Our target was a phosphatase from the bacterial family Intrasporangiaceae, an enzyme of the kind that removes phosphate groups from other molecules. The sequence we worked with may be only one domain of it.

Target sequence: MPEPQSAPLAGRFPDGTFAGVLFDMDGTLINSTTAVVRSWLRWAEEFGVDPKALEHSHGMTSINTIRLVMADRPEADQLRAHARIREIELADVDDITALVGAREAFEELDRFGVPHAIVTSCERELAAVRIEAARLPRSTVVVTASDVSHGKPGPEPYELGASRLGLAPAECVVVEDATSGLVSGRAAGAGAVIAVLGTTPVEVLARDADVVLTSVGDIPWPTLVTGALADGTPARP

The site was a patch built from helices and loops. On the helices, Thr33, Thr34, Val37, Arg38 and Leu41 ran along one stretch, with Glu45, Pro51, Leu54 and Glu55 close by. The loops added Leu9, Asn31, Leu99, and a run from Leu197 to Pro201. So the surface was mixed: greasy spots, exposed backbone, and acidic residues such as Glu55 and Asp218.

The binder was a 78-residue minibinder that met this patch with two helices.

Starting design: MTKRQADQLEFLVKMFIKTMEQLGQNILALVRRARDNDDDDDDDDDEQRRQIREQFQRFVDVAGSYMKVIIEMIRKFQ

The predicted pose of the binder on its target:
């Protein structure tokens, strides 16, 4: 009988089980850190933006970052700059990889028959390219920045993710590595909000997550999802 | 090296330092937890060693990626 293998870094697992799972992508399922930095440095050079202006943009959409750092420039220039960062990022996925346990989580949830989705601040084309680069399943349900009017930390991305699985948010677990995503999942009314380590400190994650774990690979799916028996076997063939 | 090149390198090195510091703290947190939870359960010990090894591998992988980007940037400064 599989049991939780490690104590959480903070918080505690929720009581009960959940019918679906909603995963953040960058920093949760995939490592995109250096690809993002490399892309934005090239972009900053092309548009004459001081790289220091980018130091605090983690977790923001590309258009919101550009609106912040190019606030003194006409909207037409901002839109052109946005189109250009999109081109740069699409062309550069050389070091995009799956994080520990990401592929295994998808395999295990498929084995249990539990619906799951990716909910990302990437736009549609970039999400697709990064999913493929990390060798995550191409058939995965995905909610992208292109699908919503307002991104994280607002509730809409995770509300839409749950809806695309045919579930209420309260039936789903949200898995995230960043404050804006944790707040988004909470605002959507997710049944549970789990944080995984990345570049955000544990004490910061703990403010907005029910539980903080080391990685996606440490999530004890048999105890959290409705499709599993206590011993880790699927509830239905 | 031009001022623009120096600004780019400074940003890249700052991001490298920030990222590696946090990944290092993740490893330290696991090491401290393993020390504090030194009990009889062999399954817990194996799990703790696996977690530390995996986070250290993440540290190494991210460091390598940053070093490659930094070296390539410096080569372009010619």

In the starting model, helix 1 of the binder set Phe11 against target Leu41, Pro51, Leu54 and Glu55, while Lys14 formed a salt bridge with Glu55. Further along, Asn26 and Arg33 hydrogen-bonded to target backbone. Helix 2 contributed Arg50, in a salt bridge with Asp218, then Arg58 near Leu99 and Tyr66 near Thr33 and Thr34.

Everything that follows, contacts and outcomes alike, came from a computer model judging predicted complexes; nothing was measured at the bench. Each swap was tried on the incumbent, the best design so far, and replaced it only if it was predicted to do better. Try guessing each one before I tell you.

## Step 1: Gln8 to Ser

Gln8 sat on helix 1 of the binder, where its side chain hydrogen-bonded to target Glu45. The swap put a much shorter polar residue there.

The model expected the binder to be no more or less sticky toward the target, so the incumbent stayed. Ser8 lost the hydrogen bond and made only faint contact with target Leu41 and Pro51. The likely lesson is that the bond to Glu45 was worth little in this model.

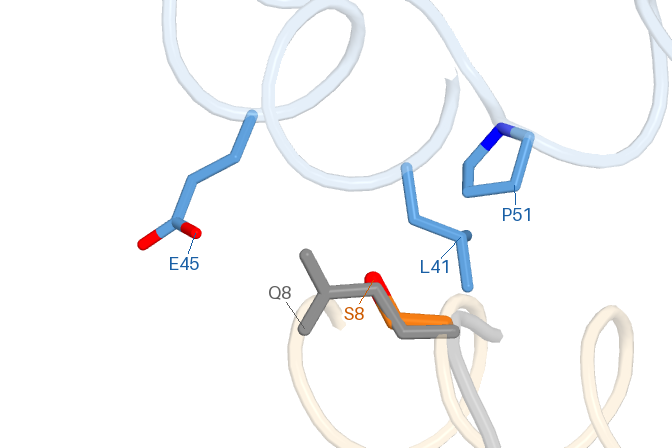
Gln8 to Ser on the binder, with the old side chain in gray, the new one in orange, and target Leu41, Glu45 and Pro51 in blue. Dashes in these pictures mark polar contacts in a single prediction; the description keeps to bonds found in a majority of the models.

## Step 2: Gln8 to Tyr

Same position, same incumbent, opposite direction: the Gln8 that had bonded to Glu45 gave way to a large aromatic residue.

The Tyr8 variant was predicted to bind the target about as well, and the incumbent stayed again. This time there were more contacts. Tyr8 lay against target Ala44, Glu45 and Pro51, and hydrogen-bonded to backbone at Ala44, Glu45 and Val49. Small or large, the side chain here made little difference, which suggests a tolerant spot at the edge of what matters.

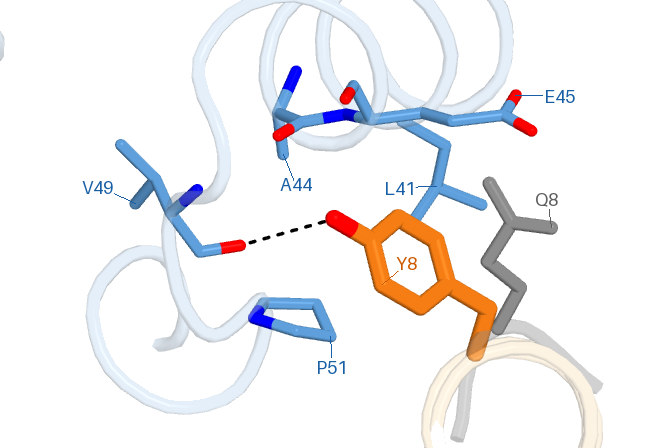
Gln8 to Tyr on the binder, shown with target Leu41, Ala44, Glu45, Val49 and Pro51.

## Step 3: Leu30 to Phe

Leu30 was further along helix 1, just grazing target Leu9 and Thr214. The swap kept the position greasy but made it bulkier.

Relative to the incumbent, Phe30 was predicted to make the binder less potent, and it was dropped. Yet the ring did rest against target Leu9, and Asn26 and Val69 of the binder each gained a contact, while Glu47 lost its touch on target Gln5. The listed contacts don't settle the matter; the extra bulk may simply have fitted poorly.

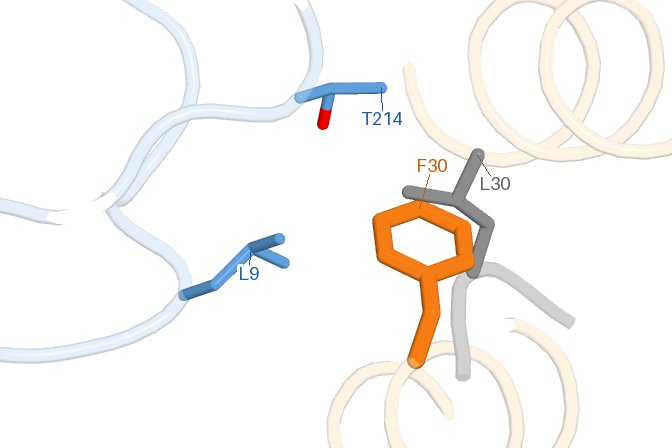
Leu30 to Phe on the binder, shown with target Leu9 and Thr214.

## Step 4: Arg50 to Met

Arg50, on helix 2, held a salt bridge with target Asp218. Met is also long and flexible, but carries no charge.

Following this swap, predicted binding was reduced, and the incumbent stayed. Met50 found no steady partner on the target, and Glu47 again lost Gln5. The probable reason is plain: an acidic residue was left without its positive partner.

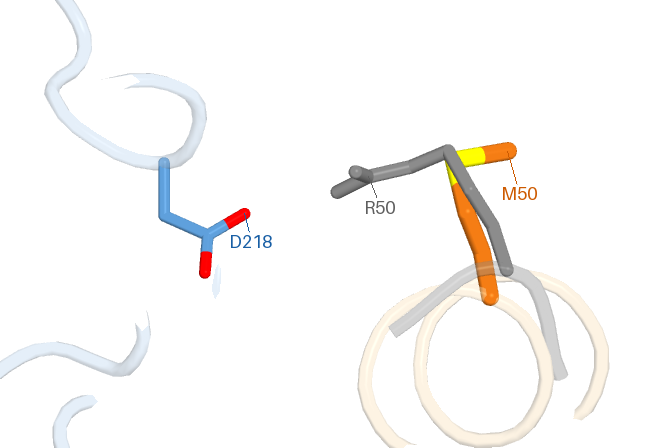
Arg50 to Met on the binder, shown with target Asp218.

## Step 5: Tyr66 to Phe

Tyr66 lay towards the far end of helix 2, against target Thr33 and Thr34. The swap removed a single hydroxyl group and kept the ring.

The model rated this binder stickier toward the target, so Phe66 was carried forward and the design containing it became the incumbent. The ring still covered Thr33 and Thr34 and now reached target Val37 too. Tyr66 had shown no hydrogen bond to the target, so losing the hydroxyl probably cost little, and a purely greasy ring suits a neighbor like Val37. Elsewhere, Asn26 gained a hydrogen bond to the backbone of Thr200.

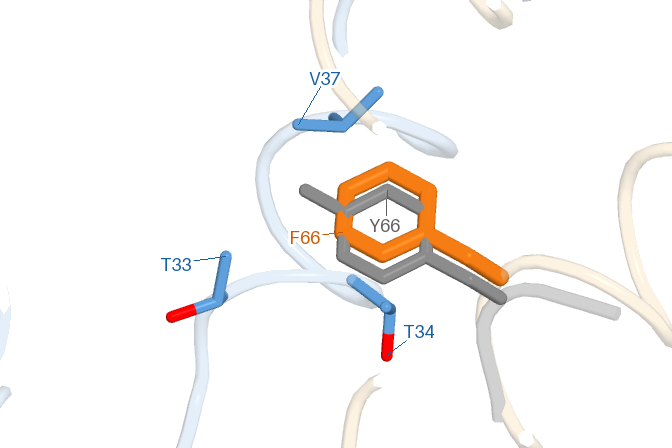
Tyr66 to Phe on the binder, shown with target Thr33, Thr34 and Val37.

## Step 6: Arg58 to Tyr

Arg58, in the middle of helix 2, did two jobs: it lay along target Leu99, and it hydrogen-bonded to the backbone of Leu197. Tyr could plausibly manage the first.

The Tyr58 variant was predicted to bind the target worse, and the incumbent kept its Arg. Tyr58 did cover Leu99, and touched Asn31 as well, but the bond to Leu197 was gone, as was Asn26's bond to Thr200. Losing that backbone bond is a reasonable explanation.

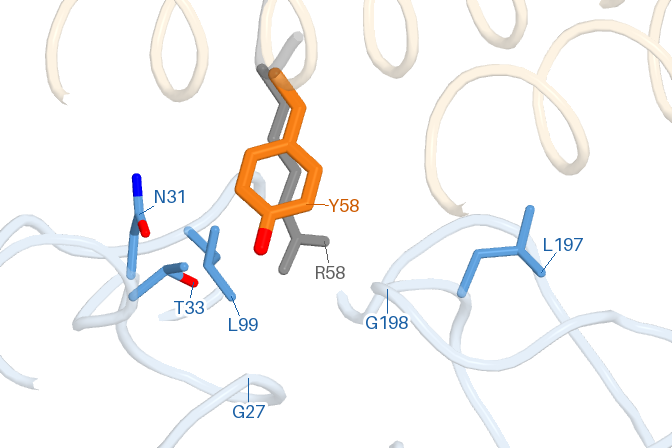
Arg58 to Tyr on the binder carrying Phe66, shown with target Gly27, Asn31, Thr33, Leu99, Leu197 and Gly198.

## Step 7: Gln22 to Thr

Gln22, on helix 1, rested against target Thr199. Thr is shorter and branched.

This swap was predicted to leave the binder less potent than the incumbent, so it was set aside. Oddly, Thr22 itself touched more: Thr199, Thr200 and Pro201. But its neighbors lost ground, with Leu23 off Thr199, Leu30 off Leu197, and Asn26 without its bond to Thr200. Those losses may have outweighed the local gain.

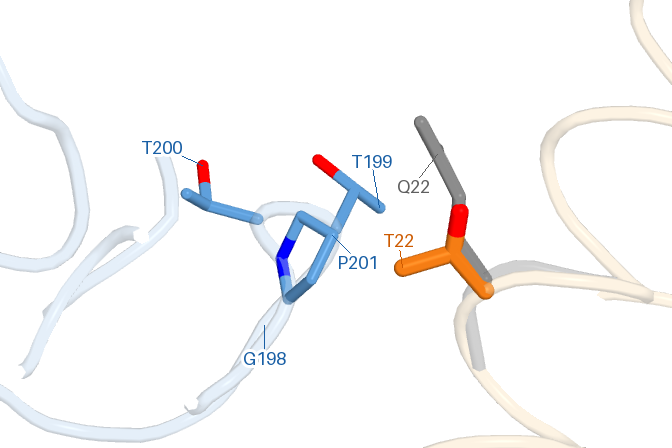
Gln22 to Thr on the binder, shown with target Gly198, Thr199, Thr200 and Pro201.

## Step 8: Lys18 to Tyr

Lys18, also on helix 1, came only loosely near target Glu55. The swap traded a positive charge for an aromatic ring.

Following it, predicted binding was reduced, and Lys18 stayed. Tyr18 had no more than a light brush with target His58, and Asn26 lost its Thr200 bond once more, though Gln51 gained one to Asp218. Perhaps a positive charge near Glu55 helped even without close contact.

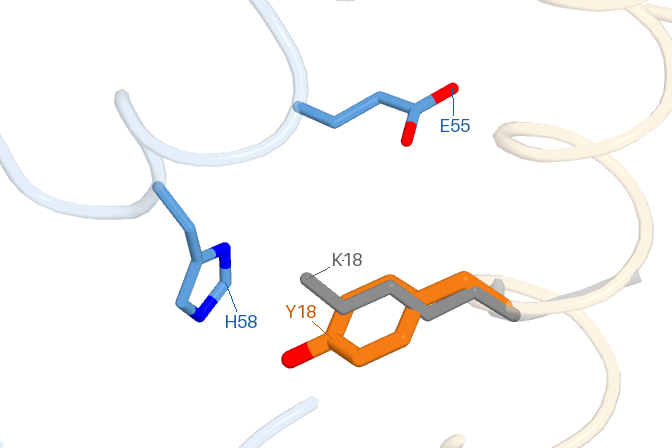
Lys18 to Tyr on the binder, shown with target Glu55 and His58.

## Step 9: Gln22 to Lys

Back to Gln22, still resting on target Thr199. This time the replacement was long, like Gln, but charged.

By the model's estimate, the binder became no more or less sticky toward the target, so the incumbent stood. Lys22 kept the contact with Thr199. Set beside Thr22, this hints that length matters more here than charge.

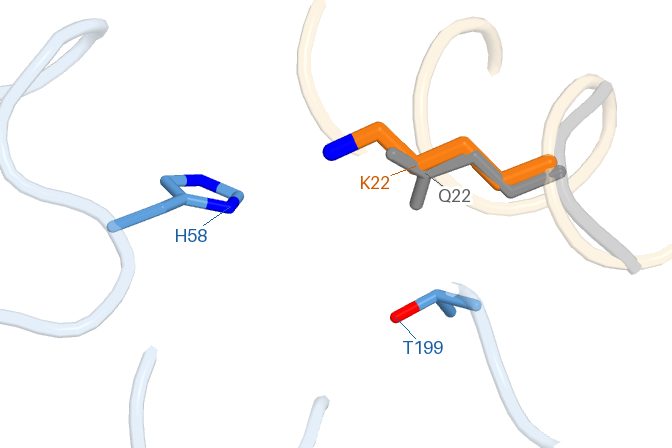
Gln22 to Lys on the binder, shown with target His58 and Thr199.

## Step 10: Val62 to Thr

Val62 was on helix 2, one turn before Phe66, and made only slight contact with target Asn31 and Thr34. Thr is nearly the same size, but has a hydroxyl.

The Thr62 variant was predicted to bind the target better, and it became the incumbent, now carrying both Phe66 and Thr62. The new side chain hydrogen-bonded to Asn31. A greasy residue had been facing a polar one, and a polar group was likely the better match.

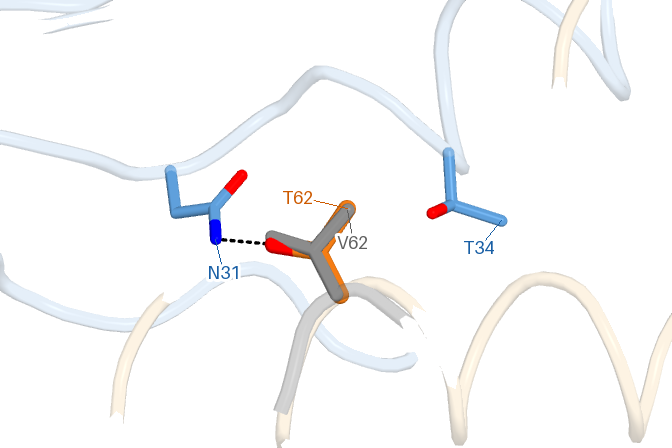
Val62 to Thr on the binder, shown with target Asn31 and Thr34.

## Step 11: Arg58 to Tyr, again

The earlier swap came back, now on the newer incumbent. Arg58 still lay on target Leu99 and bonded to the backbone of Leu197.

Tyr58 was once more predicted to make the binder less potent than the incumbent, and Arg58 stayed. The ring kept Leu99 and lost the Leu197 bond, while Leu23, Asn26 and Leu30 lost contacts nearby. The same result in two backgrounds strengthens the case for Arg.

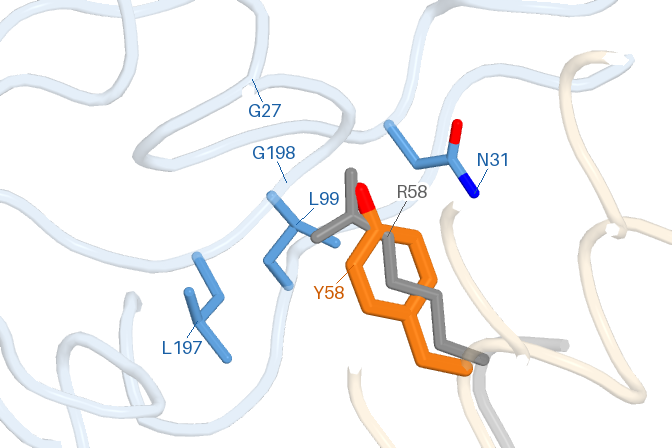
Arg58 to Tyr on the binder carrying Phe66 and Thr62, shown with target Gly27, Asn31, Leu99, Leu197 and Gly198.

## Step 12: Phe66 to Val

Phe66 now covered target Thr33 and Val37. Val is greasy too, but far smaller and without a ring.

Following this swap, predicted binding was very much reduced, and Phe66 stayed. Val66 reached only Thr34, and Met15, across on helix 1, lost its own contact with Val37. The small side chain probably left the space beside Val37 poorly filled.

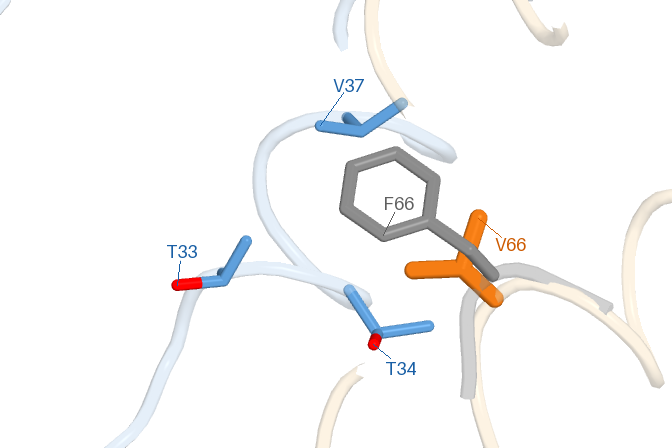
Phe66 to Val on the binder, shown with target Thr33, Thr34 and Val37.

## Step 13: Gln8 to Asn

By now Gln8 was resting on target Leu41 rather than bonding to Glu45. Asn is the same kind of side chain, one carbon shorter.

The prediction had the binder neither more nor less sticky toward the target, and the incumbent stood. Asn8 kept Leu41, and Asp7 picked up Pro51. It fits the earlier picture of a forgiving position.

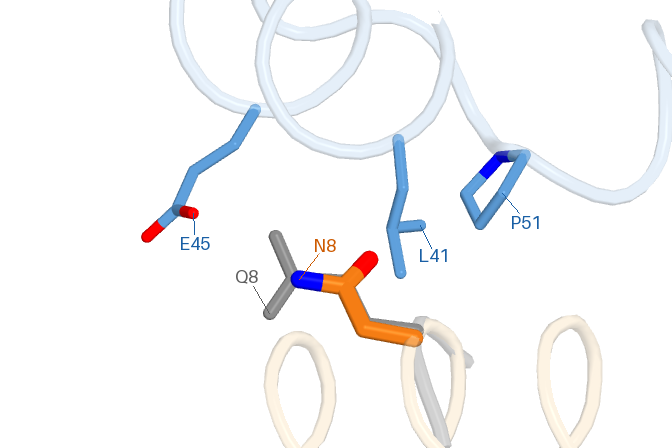
Gln8 to Asn on the binder, shown with target Leu41, Glu45 and Pro51.

## Step 14: Ser65 to Asn

Ser65, on helix 2, sat against target Thr34 and Asp95. Asn is larger, but also polar and uncharged.

The Asn65 variant was predicted to bind the target about as well, so nothing changed hands. It touched the same two residues, and the extra size apparently brought nothing new.

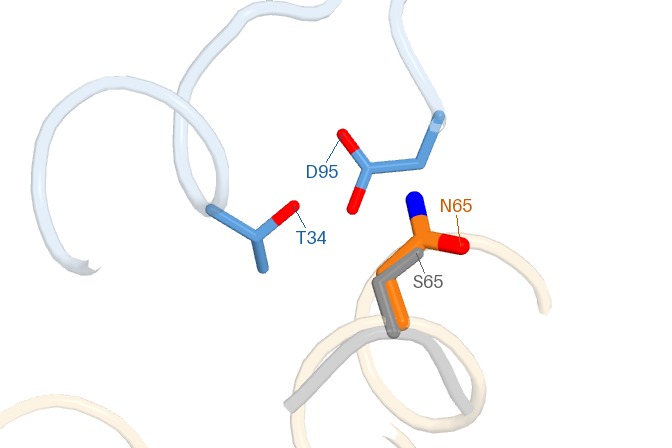
Ser65 to Asn on the binder, shown with target Thr34 and Asp95.

## Step 15: Arg33 to Tyr

Arg33, near the end of helix 1, lay on target Leu9 and hydrogen-bonded to its backbone.

Tyr33 was predicted to leave the binder as potent as the incumbent, which therefore stayed. The ring still covered Leu9, and its hydrogen bond moved to the backbone of Pro8. Both roles survived, which may be why the swap was neutral.

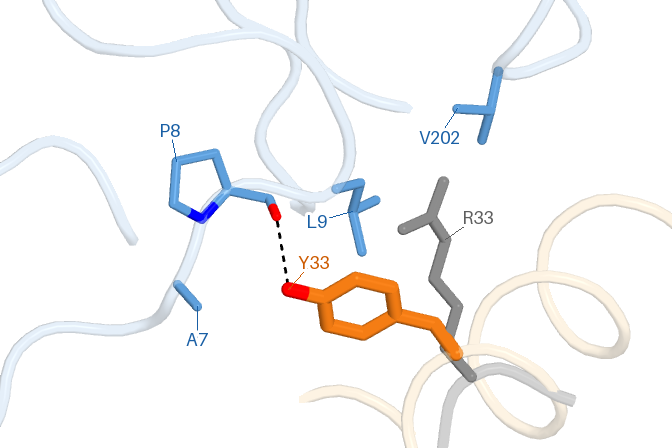
Arg33 to Tyr on the binder, shown with target Ala7, Pro8, Leu9 and Val202.

## Where it ended

The overall best was the starting design with two swaps, Tyr66 to Phe and Val62 to Thr. It was predicted to bind far better than the start, and the model was confident in its interface.

Final design: MTKRQADQLEFLVKMFIKTMEQLGQNILALVRRARDNDDDDDDDDDEQRRQIREQFQRFVDTAGSFMKVIIEMIRKFQ

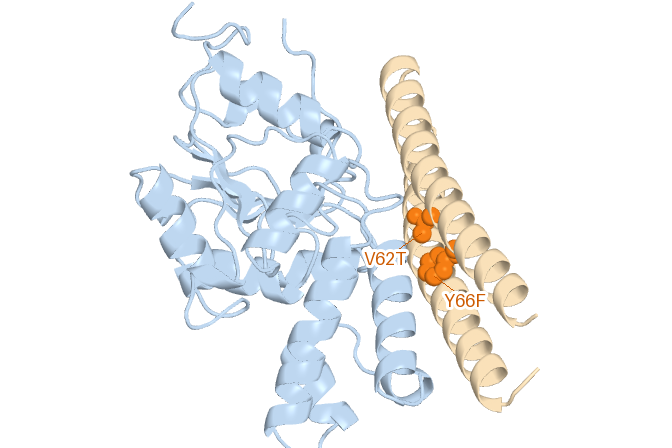
The whole final complex, target in pale blue and binder in pale orange, with the side chains that differ from the start as orange spheres.

## What this target wants from a binder

The predictions favor a flat, greasy aromatic ring at position 66, over target Thr33 and Val37. Tyr was workable, Phe better, and Val much worse. One turn earlier, at position 62, they favor a small polar side chain that can hydrogen-bond to Asn31.

They also favor positive charge on helix 2: Arg50 opposite Asp218, and Arg58, which covers Leu99 while bonding to the backbone of Leu197. Met at 50 and Tyr at 58 were both expected to weaken binding. On helix 1, Lys18 looked worth keeping, though its contacts explain little. Position 22 accepted Gln or Lys but not the shorter Thr, and position 30 preferred Leu to bulkier Phe.

Positions 8, 33 and 65 tolerated every swap tried, so they are places to adjust other properties. Phe11 against Leu41 and Pro51, and Lys14 with Glu55, look central in the model, but they were never tested. Nor were Asp7 and Glu47, which sit near the target's acidic Asp50 and Asp218; general chemistry would make that like charge something to avoid.